User: What is the target?

Model: It is a putative exported protein from Burkholderia, possibly just one domain of it. The site centers on a helix ending at a short loop and the helix that follows, with a strand and another loop alongside.

User: Here is the target sequence: MAKLAATVAGMHVIVAMTGKTAEVEITVYPVGQPQRRQPAVVKVQEYLDAGVSVEMILQHAMHLASTTVRTVAARHSVSALPEST

The starting antibody Fv is: VH: QVQLVQSGGEVKKPGASVKVSCKASGYTFTIRNISWVRQAPGQGLEWMGWIFLKFDATKYAQKVQGRVSMTIDTHTSTANMELRSLRSDDTAVYYCAKLFRIIGSSGTYKYGLVWGQGTTVTVSS VL: DVVMTQSPLSLPVTLGQPASISCRSSQSLLNEFGDNYLSWFQQRPGQSPRRLIYKASNRDSGVPDRFSGSGSGTDFTLKISRVEAEDVGVYYCMQNHDNTATFGGGTKVEIK

Structure prediction before any mutation:
């Protein structure tokens, strides 16, 4: 099963093809925690049939997921200041 | 009905550029990807490239790499292919083509490929 | 570069008889899902091309049952179970496996 995995801003990001279906599963969860979230699922049959490689599809899915994670992390970093005062 | 309507034929001199347009019309139809194929007189089909907006990606055949640009204007549902530094062996009919999905009677999907009518580009001195 | 080789280059046929066209790829067209990214196209005289088969064996919408595709990896076949007059034209295989596409050289089908 083709997949890519990365750690982005304290999160595990996994993008994987779903075996015999033309779908990409995108899983994001915090480093050091078990995976508890439902993966997001994206249909990609149209792109495969147009000749886009599995590798390009997964690289693109990883790029979008990582960008989203960084954007969310940047917002949380600003708002996650200690409240000890 | 989904249709792809291409721009009219053109006669060009070597060294010039040509832009072939391909406009989608029909029911609620917006194009975000297109493939381009050409056919020289009396010869076979030659893939030129594709553009896929979702992937922010274009891919071109090696023979035309560096001389071709492909764009899509989603507002007008129009794809454009520009070929620069024309040579006599660029004389051909240029086709655009798009994959579309048809929902079958059993709720399954089938696929079709819609072709434009072709645009003849003649490059002569 | 993927090279696609068709045979025969010219195929005279008798109406009502079967016909078979071969296509060979220089590289495997099989992806990770077991799909072969090989398509067959028909071009009748004076017309735009028409896709008949995608992913080696799937008929496109509106394509008659007499057309069938088979094969895997590097060797593929298009069959016409019973040739009709409207089947005259040039047939092309095409790979679109890895961000590129390559057509075969074509097979001209003619009535004897």
């Amino acid at each position: 099963m083709a997949k890519l995995a990365a750690t982005v801003a304290g999160m595990h990001v996994i993008v994987a093809m779903t075996g015999k279906t033309a779908e990409v599963e995108i899983t994001v969860y915090p480093v050091g925690q078990p995976q508890r979230r439902q993966p997001a699922v994206v249909k990609v049959q149209e792109y495969l049939d147009a000749g886009v490689s599995v590798e390009m599809i997964l690289q693109h899915a990883m790029h979008l997921a990582s960008t989203t994670v960084r954007t969310v992390a940047a917002r949380h970093s600003v708002s996650a200041l200690p409240e000890s005062t | 009905q989904v249709q792809l309507v291409q721009s009219g034929g053109e006669v060009k001199k070597p060294g010039a550029s040509v832009k072939v347009s391909c406009k989608a019309s029909g029911y609620t139809f917006t194009i975000r990807n297109i493939s381009w194929v050409r056919q020289a007189p009396g010869q076979g089909l030659e893939w030129m490239g594709w553009i896929f907006l979702k992937f922010d990606a274009t891919k071109y055949a090696q023979k035309v790499q560096g001389r071709v640009s492909m764009t899509i204007d989603t507002h007008t549902s129009t794809a454009n292919m520009e070929l620069r530094s024309l040579r006599s062996d660029d004389t051909a009919v240029y086709y655009c083509a798009k994959l579309f999905r048809i929902i079958g009677s059993s709720g399954t999907y089938k696929y079709g490929l819609v072709w434009g009518q072709g645009t003849t580009v003649t490059v002569s001195s | 570069d993927v090279v696609m080789t068709q045979s025969p280059l010219s195929l005279p046929v008798t109406l009502g008889q079967p016909a078979s066209i071969s296509c060979r790829s220089s590289q495997s067209l099989l992806n990770e899902f077991g799909d072969n990214y090989l398509s067959w196209f028909q071009q009748r005289p004076g017309q735009s091309p028409r896709r008949l088969i995608y992913k080696a064996s799937n008929r496109d919408s509106g394509v008659p049952d007499r057309f069938s595709g088979s094969g895997s990896g590097t060797d593929f076949t298009l069959k016409i179970s019973r040739v009709e007059a409207e089947d005259v034209g040039v047939y092309y295989c095409m790979q679109n496996h890895d961000n590129t596409a390559t057509f075969g050289g074509g097979t001209k089908v003619e009535i004897k």

How do they meet?

Model: All structures and binding outcomes here are computed, not measured. Numbering is sequential along each chain, and residues without a heavy-chain or light-chain label belong to the target.

Heavy-chain CDR-H2 covers a largely hydrophobic patch around Y47, V52, M56 and H60. Light-chain Y37 and K55 hold D49, while light-chain N99 hydrogen-bonds to G51 and S53. Each mutant is compared with the template, the best design so far.

User: What does heavy-chain K54I with light-chain E32I+F33Y do?

Model: This mutant is a better predicted binder and becomes the template. Light-chain F33 lay against M17 and V54; the tyrosine covers M17, K20, T21, A22 and L48 and hydrogen-bonds to the backbone of T18 and T21, plausibly through its hydroxyl. Light-chain I32 meets M17, where glutamate made only glancing contacts. Heavy-chain I54 keeps lysine's Y47 contact and H60 backbone bond, and adds packing against H60. The edits share the credit.

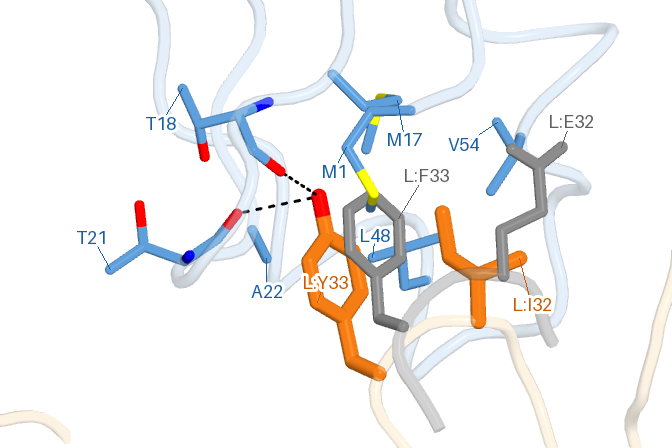
Light-chain F33Y+E32I near M17, T18 and T21, with old side chains gray, new ones orange and target residues blue. Only one of the repeated predictions is pictured each time, with dashes for its possible hydrogen bonds; the discussion ignores those that don't recur across predictions.

User: And light-chain K55N+D98H?

Model: It comes out far behind in the prediction, with no reliable pose. Neutral asparagine cannot replace the salt bridge from light-chain K55 to D49, a likely cost. Light-chain D98 only brushed G51 and S53.

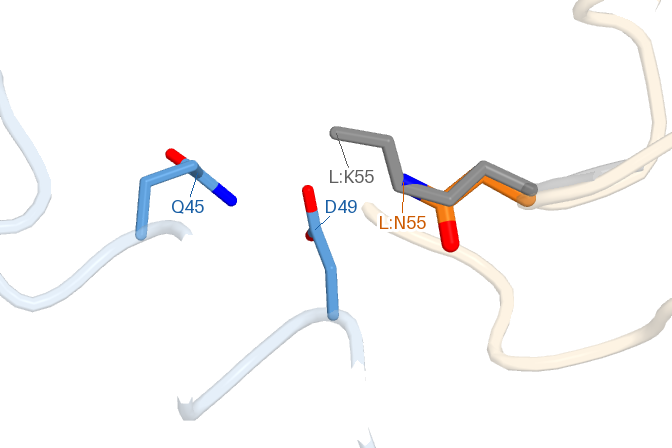
Light-chain K55N near Q45 and D49, overlaid on the template pose.

User: How about light-chain K55Y+N96Y+N99Q?

Model: The combination is computed to be strongly unfavorable, and its placement is uncertain. It removes the same salt bridge and alters the asparagines that bond to D49's backbone and to G51 and S53. Larger side chains may not fit this tight turn.

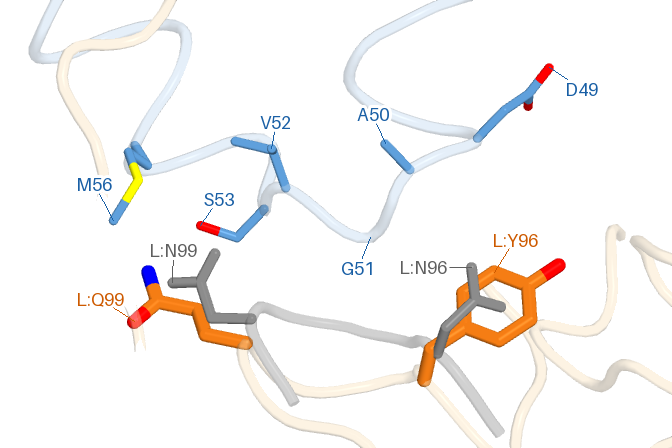
Light-chain N96Y+N99Q beside D49, G51 and S53, overlaid on the template pose.

User: What about heavy-chain F52H+F55W?

Model: That is a poorer predicted binder, without a dependable pose. Heavy-chain F52 covered A50 and V52, and heavy-chain F55 nestled among Y47, V52, M56, I57 and H60. Histidine may be too polar here, or tryptophan too bulky.

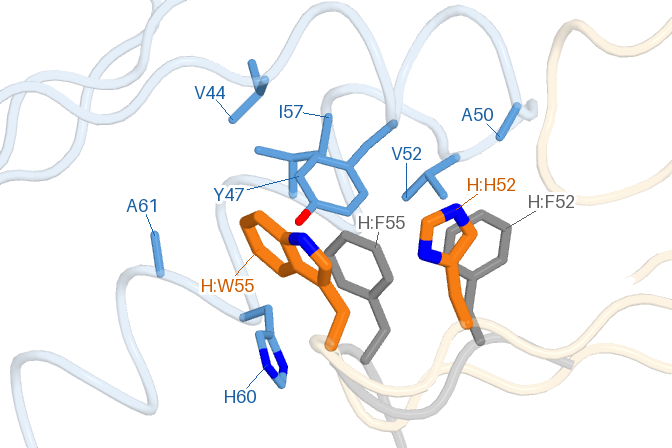
Heavy-chain F52H+F55W near Y47, A50, V52 and H60.

User: Heavy-chain I54S with light-chain D35F?

Model: The prediction puts it far behind and settles on no pose. Serine offers little to replace isoleucine's packing against Y47 and H60, while phenylalanine adds a hydrophobic ring where aspartate grazed polar Q45.

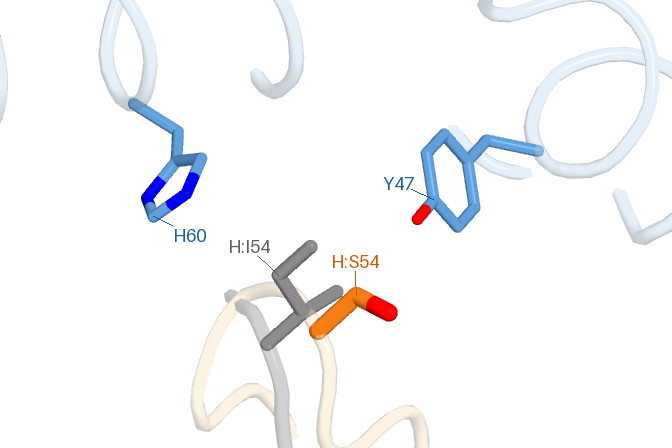
Heavy-chain I54S beside Y47 and H60, overlaid on the template pose.

User: Heavy-chain I54L+Y111R with light-chain Y33F?

Model: It is computed to be unfavorable, with an unreliable pose. Light-chain F33 lacks the hydroxyl that probably anchors T18 and T21. Leucine also reshapes the Y47 contact, and arginine replaces a tyrosine skimming E46 and D49, so the cause is unresolved.

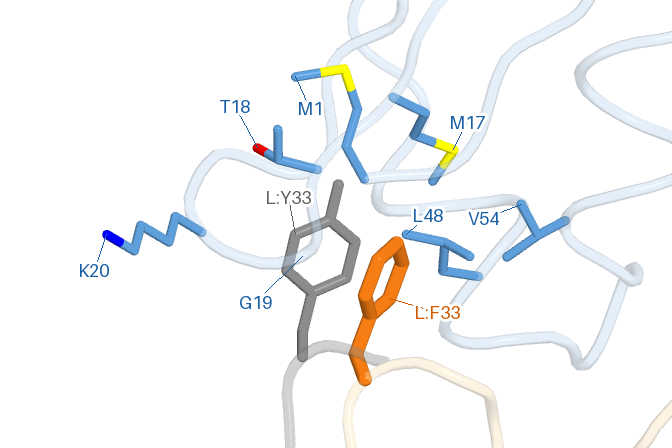
Light-chain Y33F near M17, T18 and K20.

User: Heavy-chain I54K with light-chain N96M?

Model: This is a much poorer predicted binder, and no clear pose emerges. Lysine sat against Y47 in the starting design, which casts some suspicion on methionine: its side chain cannot make asparagine's hydrogen bond to D49's backbone.

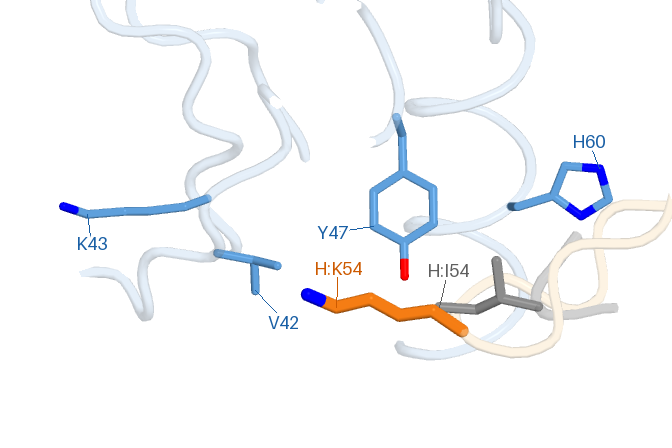
Heavy-chain I54K near Y47 and H60.

User: Light-chain Y33A+D98S?

Model: It falls far behind in the prediction, its position uncertain. Alanine removes both the hydroxyl and the ring that spanned M17 to L48. The serine replaces only a marginal contact, but could also contribute.

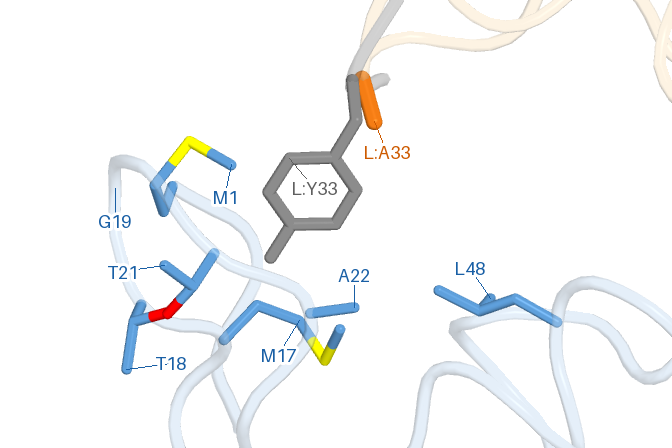
Light-chain Y33A near M17, T21 and L48, overlaid on the template pose.

User: Heavy-chain F52M+L99R?

Model: The pair is computed to be favorable and is carried into the template. Methionine covers A50 and V52 as phenylalanine did. Leucine grazed E46; arginine lightly reaches D49 too, so its charge may suit this acidic patch, though no salt bridge appears. Elsewhere, heavy-chain K59 gains contact with M56 and light-chain I32 loses M17.

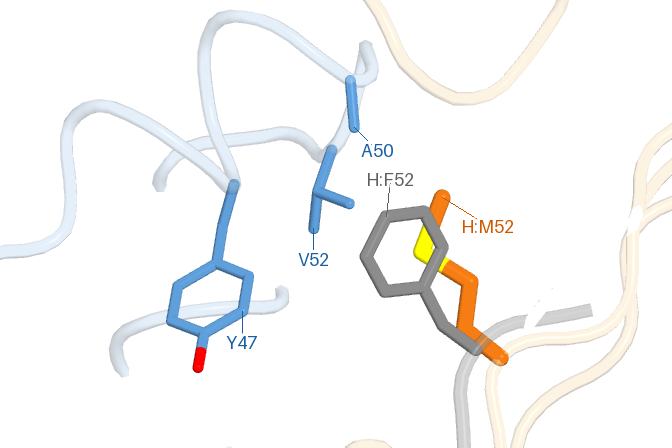
Heavy-chain F52M beside Y47, A50 and V52.

User: Heavy-chain R101G with light-chain N31L?

Model: It comes out behind in the prediction and adopts a different pose. Glycine removes a positive charge near E46 and only skims D49. Leucine rests on E55, whereas asparagine brushed L48. With the whole binder repositioned, neither contact clearly explains the result.

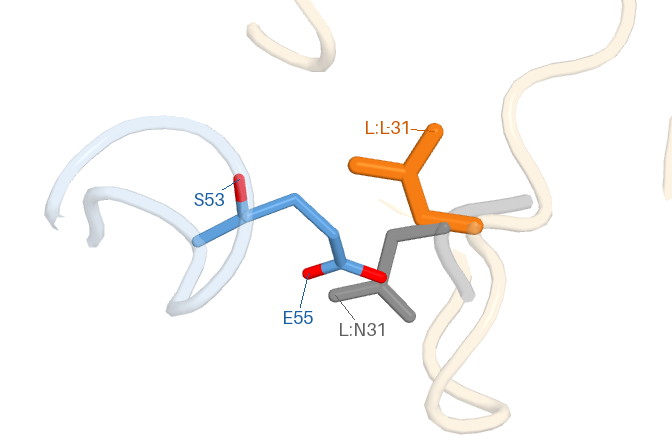
Light-chain N31L near S53 and E55, with the template overlaid on the mutant's pose.

User: Heavy-chain A57M with light-chain N99E?

Model: The mutant is a far poorer predicted binder, and its pose shifts. Glutamate keeps the backbone bond to G51 but loses asparagine's bonds to S53. Methionine trades alanine's M56 contact for Y47, V52 and H60, perhaps wedging the loop aside, since heavy-chain W50 loses M56 and heavy-chain I54 loses its H60 bond.

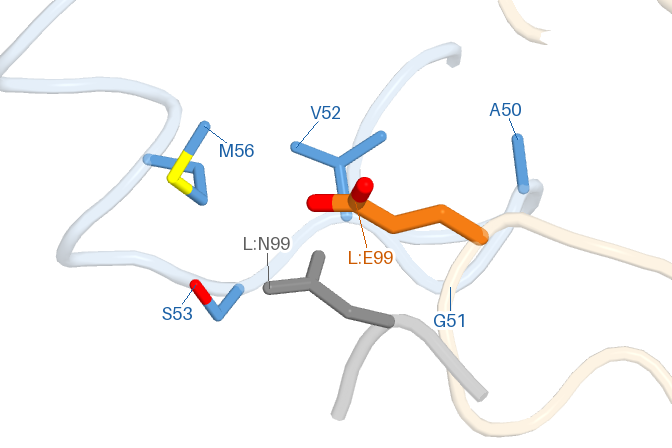
Light-chain N99E beside G51, V52 and S53.

User: Heavy-chain I103S with light-chain N31H?

Model: This one comes out ahead in the prediction, making it the new template. Histidine's ring rests against L48, which asparagine only brushed. Heavy-chain Y111 gains a hydrogen bond to D49, and light-chain D98 a backbone bond to G51. Neither residue at heavy-chain 103 steadily touches the target, though an indirect effect is possible.

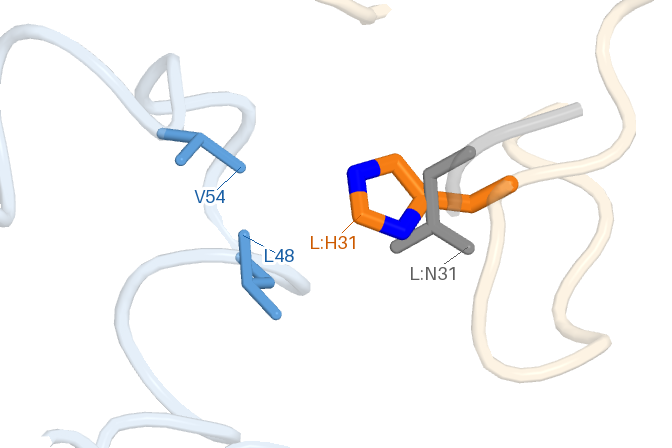
Light-chain N31H near L48 and V54.

User: Heavy-chain F55V with light-chain K55Y?

Model: Together they are computed to be highly unfavorable. The smaller valine no longer reaches I57. Tyrosine hydrogen-bonds to D49 but gives up the salt bridge, and light-chain Y37 loses its own bond to D49. All the replacements of light-chain K55 fare badly, suggesting its charge matters, though none comes alone.

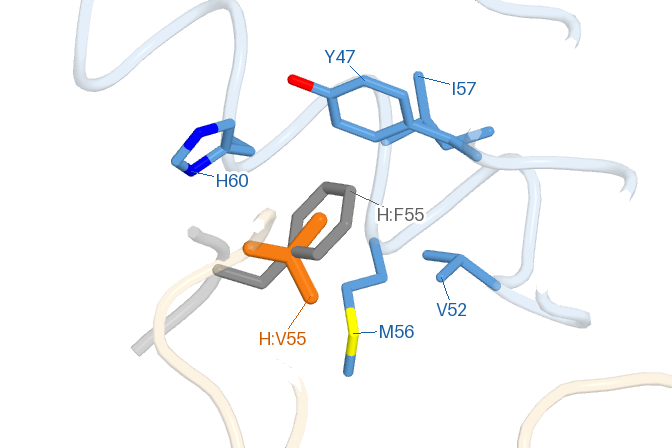
Heavy-chain F55V among Y47, V52, M56, I57 and H60.

User: Heavy-chain R101Y+Y111L?

Model: Predicted binding is much poorer. In this template, heavy-chain R101 forms a salt bridge with E46, which tyrosine exchanges for a hydrogen bond to D49. Leucine scarcely reaches D49, losing heavy-chain Y111's hydrogen bond and its packing against both acids.

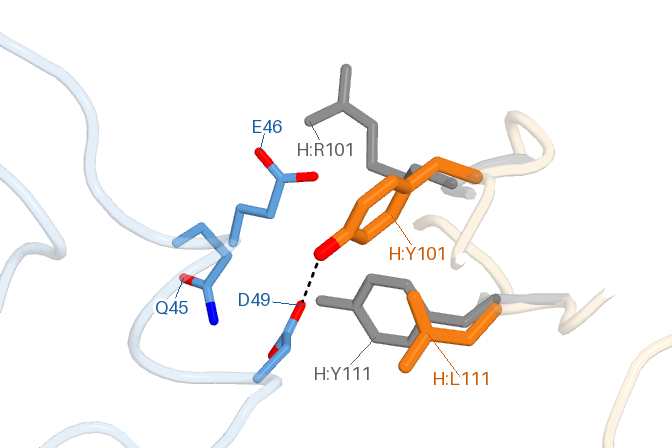
Heavy-chain R101Y+Y111L near E46 and D49, with the template overlaid on the mutant's pose.

User: Heavy-chain R99S with light-chain D98T?

Model: It lands far behind in the prediction, with no trustworthy pose. Arginine now lies against D49 and A50, and serine has neither its reach nor its charge. Light-chain D98 bonds to G51 through its backbone, so contacts do not explain why its replacements keep appearing in poorer mutants.

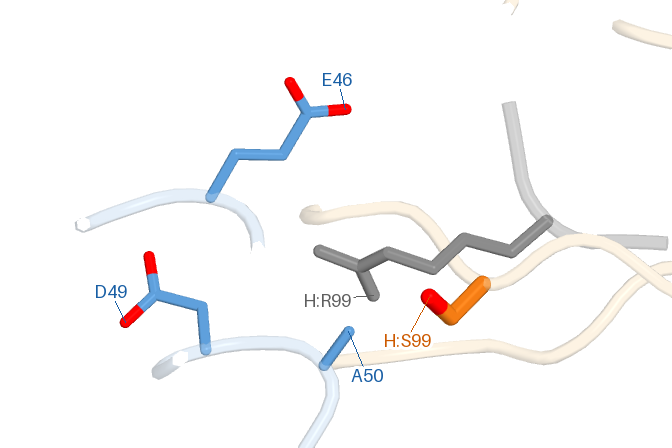
Heavy-chain R99S near E46, D49 and A50.

User: Heavy-chain R99F with light-chain D35Y?

Model: This is computed to be very unfavorable, and the pose is in doubt. Phenylalanine supplies bulk beside D49 without positive charge. Tyrosine removes light-chain D35's like-charge proximity to D49, but may also disrupt its hydrogen bond to Q45.

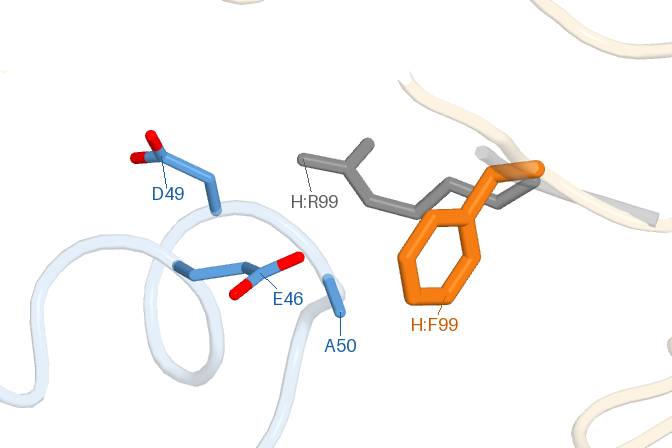
Heavy-chain R99F near E46, D49 and A50, overlaid on the template pose.

User: Heavy-chain I54K with light-chain H31D+Y33F?

Model: It is a far poorer predicted binder that finds no convincing pose. Aspartate puts a charge where histidine met hydrophobic L48, phenylalanine again drops the hydroxyl near T18 and T21, and lysine returns beside Y47. Any of these could contribute.

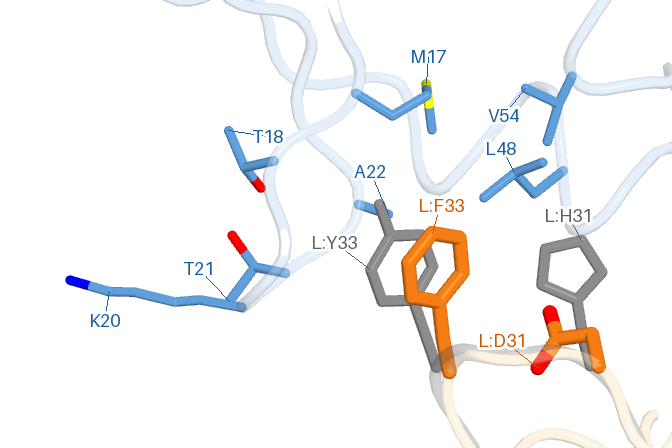
Light-chain H31D+Y33F near T18, T21 and L48, overlaid on the template pose.

User: Heavy-chain F55L+R101Y+Y111N?

Model: The prediction places it behind the template. Leucine keeps Y47, V52 and H60 but loses M56 and I57. Tyrosine bonds to E46's backbone in place of the salt bridge, and asparagine hardly reaches D49, which heavy-chain Y111 held.

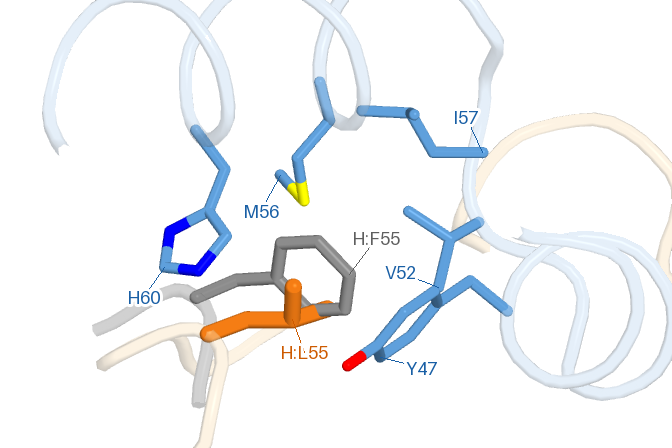
Heavy-chain F55L among Y47, V52, M56, I57 and H60.

User: Which design is best overall?

Model: It carries heavy-chain F52M+K54I+L99R+I103S and light-chain N31H+E32I+F33Y. It is a far better predicted binder than the start, with a moderately confident interface.

Its sequence is: VH: QVQLVQSGGEVKKPGASVKVSCKASGYTFTIRNISWVRQAPGQGLEWMGWIMLIFDATKYAQKVQGRVSMTIDTHTSTANMELRSLRSDDTAVYYCAKRFRISGSSGTYKYGLVWGQGTTVTVSS VL: DVVMTQSPLSLPVTLGQPASISCRSSQSLLHIYGDNYLSWFQQRPGQSPRRLIYKASNRDSGVPDRFSGSGSGTDFTLKISRVEAEDVGVYYCMQNHDNTATFGGGTKVEIK

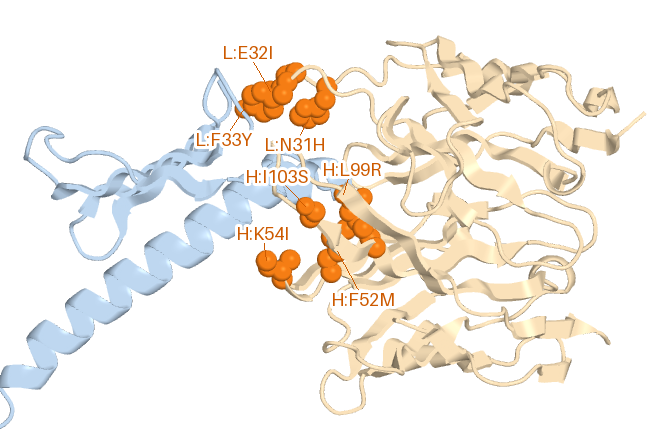
The final complex, with the target pale blue, the binder pale orange and side chains that differ from the start as orange spheres.

User: What does this target want from a binder?

Model: Every mutant combines edits, so these preferences are inferences. Around acidic E46 and D49, the predictions favor positive charge from heavy-chain R99 and R101 and light-chain K55, with hydrogen bonds from heavy-chain Y111 and light-chain Y37. The patch from Y47 to H60 suits well-fitted hydrophobic side chains: heavy-chain M52, I54 and F55, with a small A57.

They also favor light-chain Y33, with both ring and hydroxyl, against the M17 to A22 segment, light-chain H31 against L48, and compact, polar light-chain N96, D98 and N99 along the D49 to S53 turn. They disfavor removing the positive charges, resizing heavy-chain F55, enlarging the residues at that turn, or putting an aromatic ring at light-chain 35.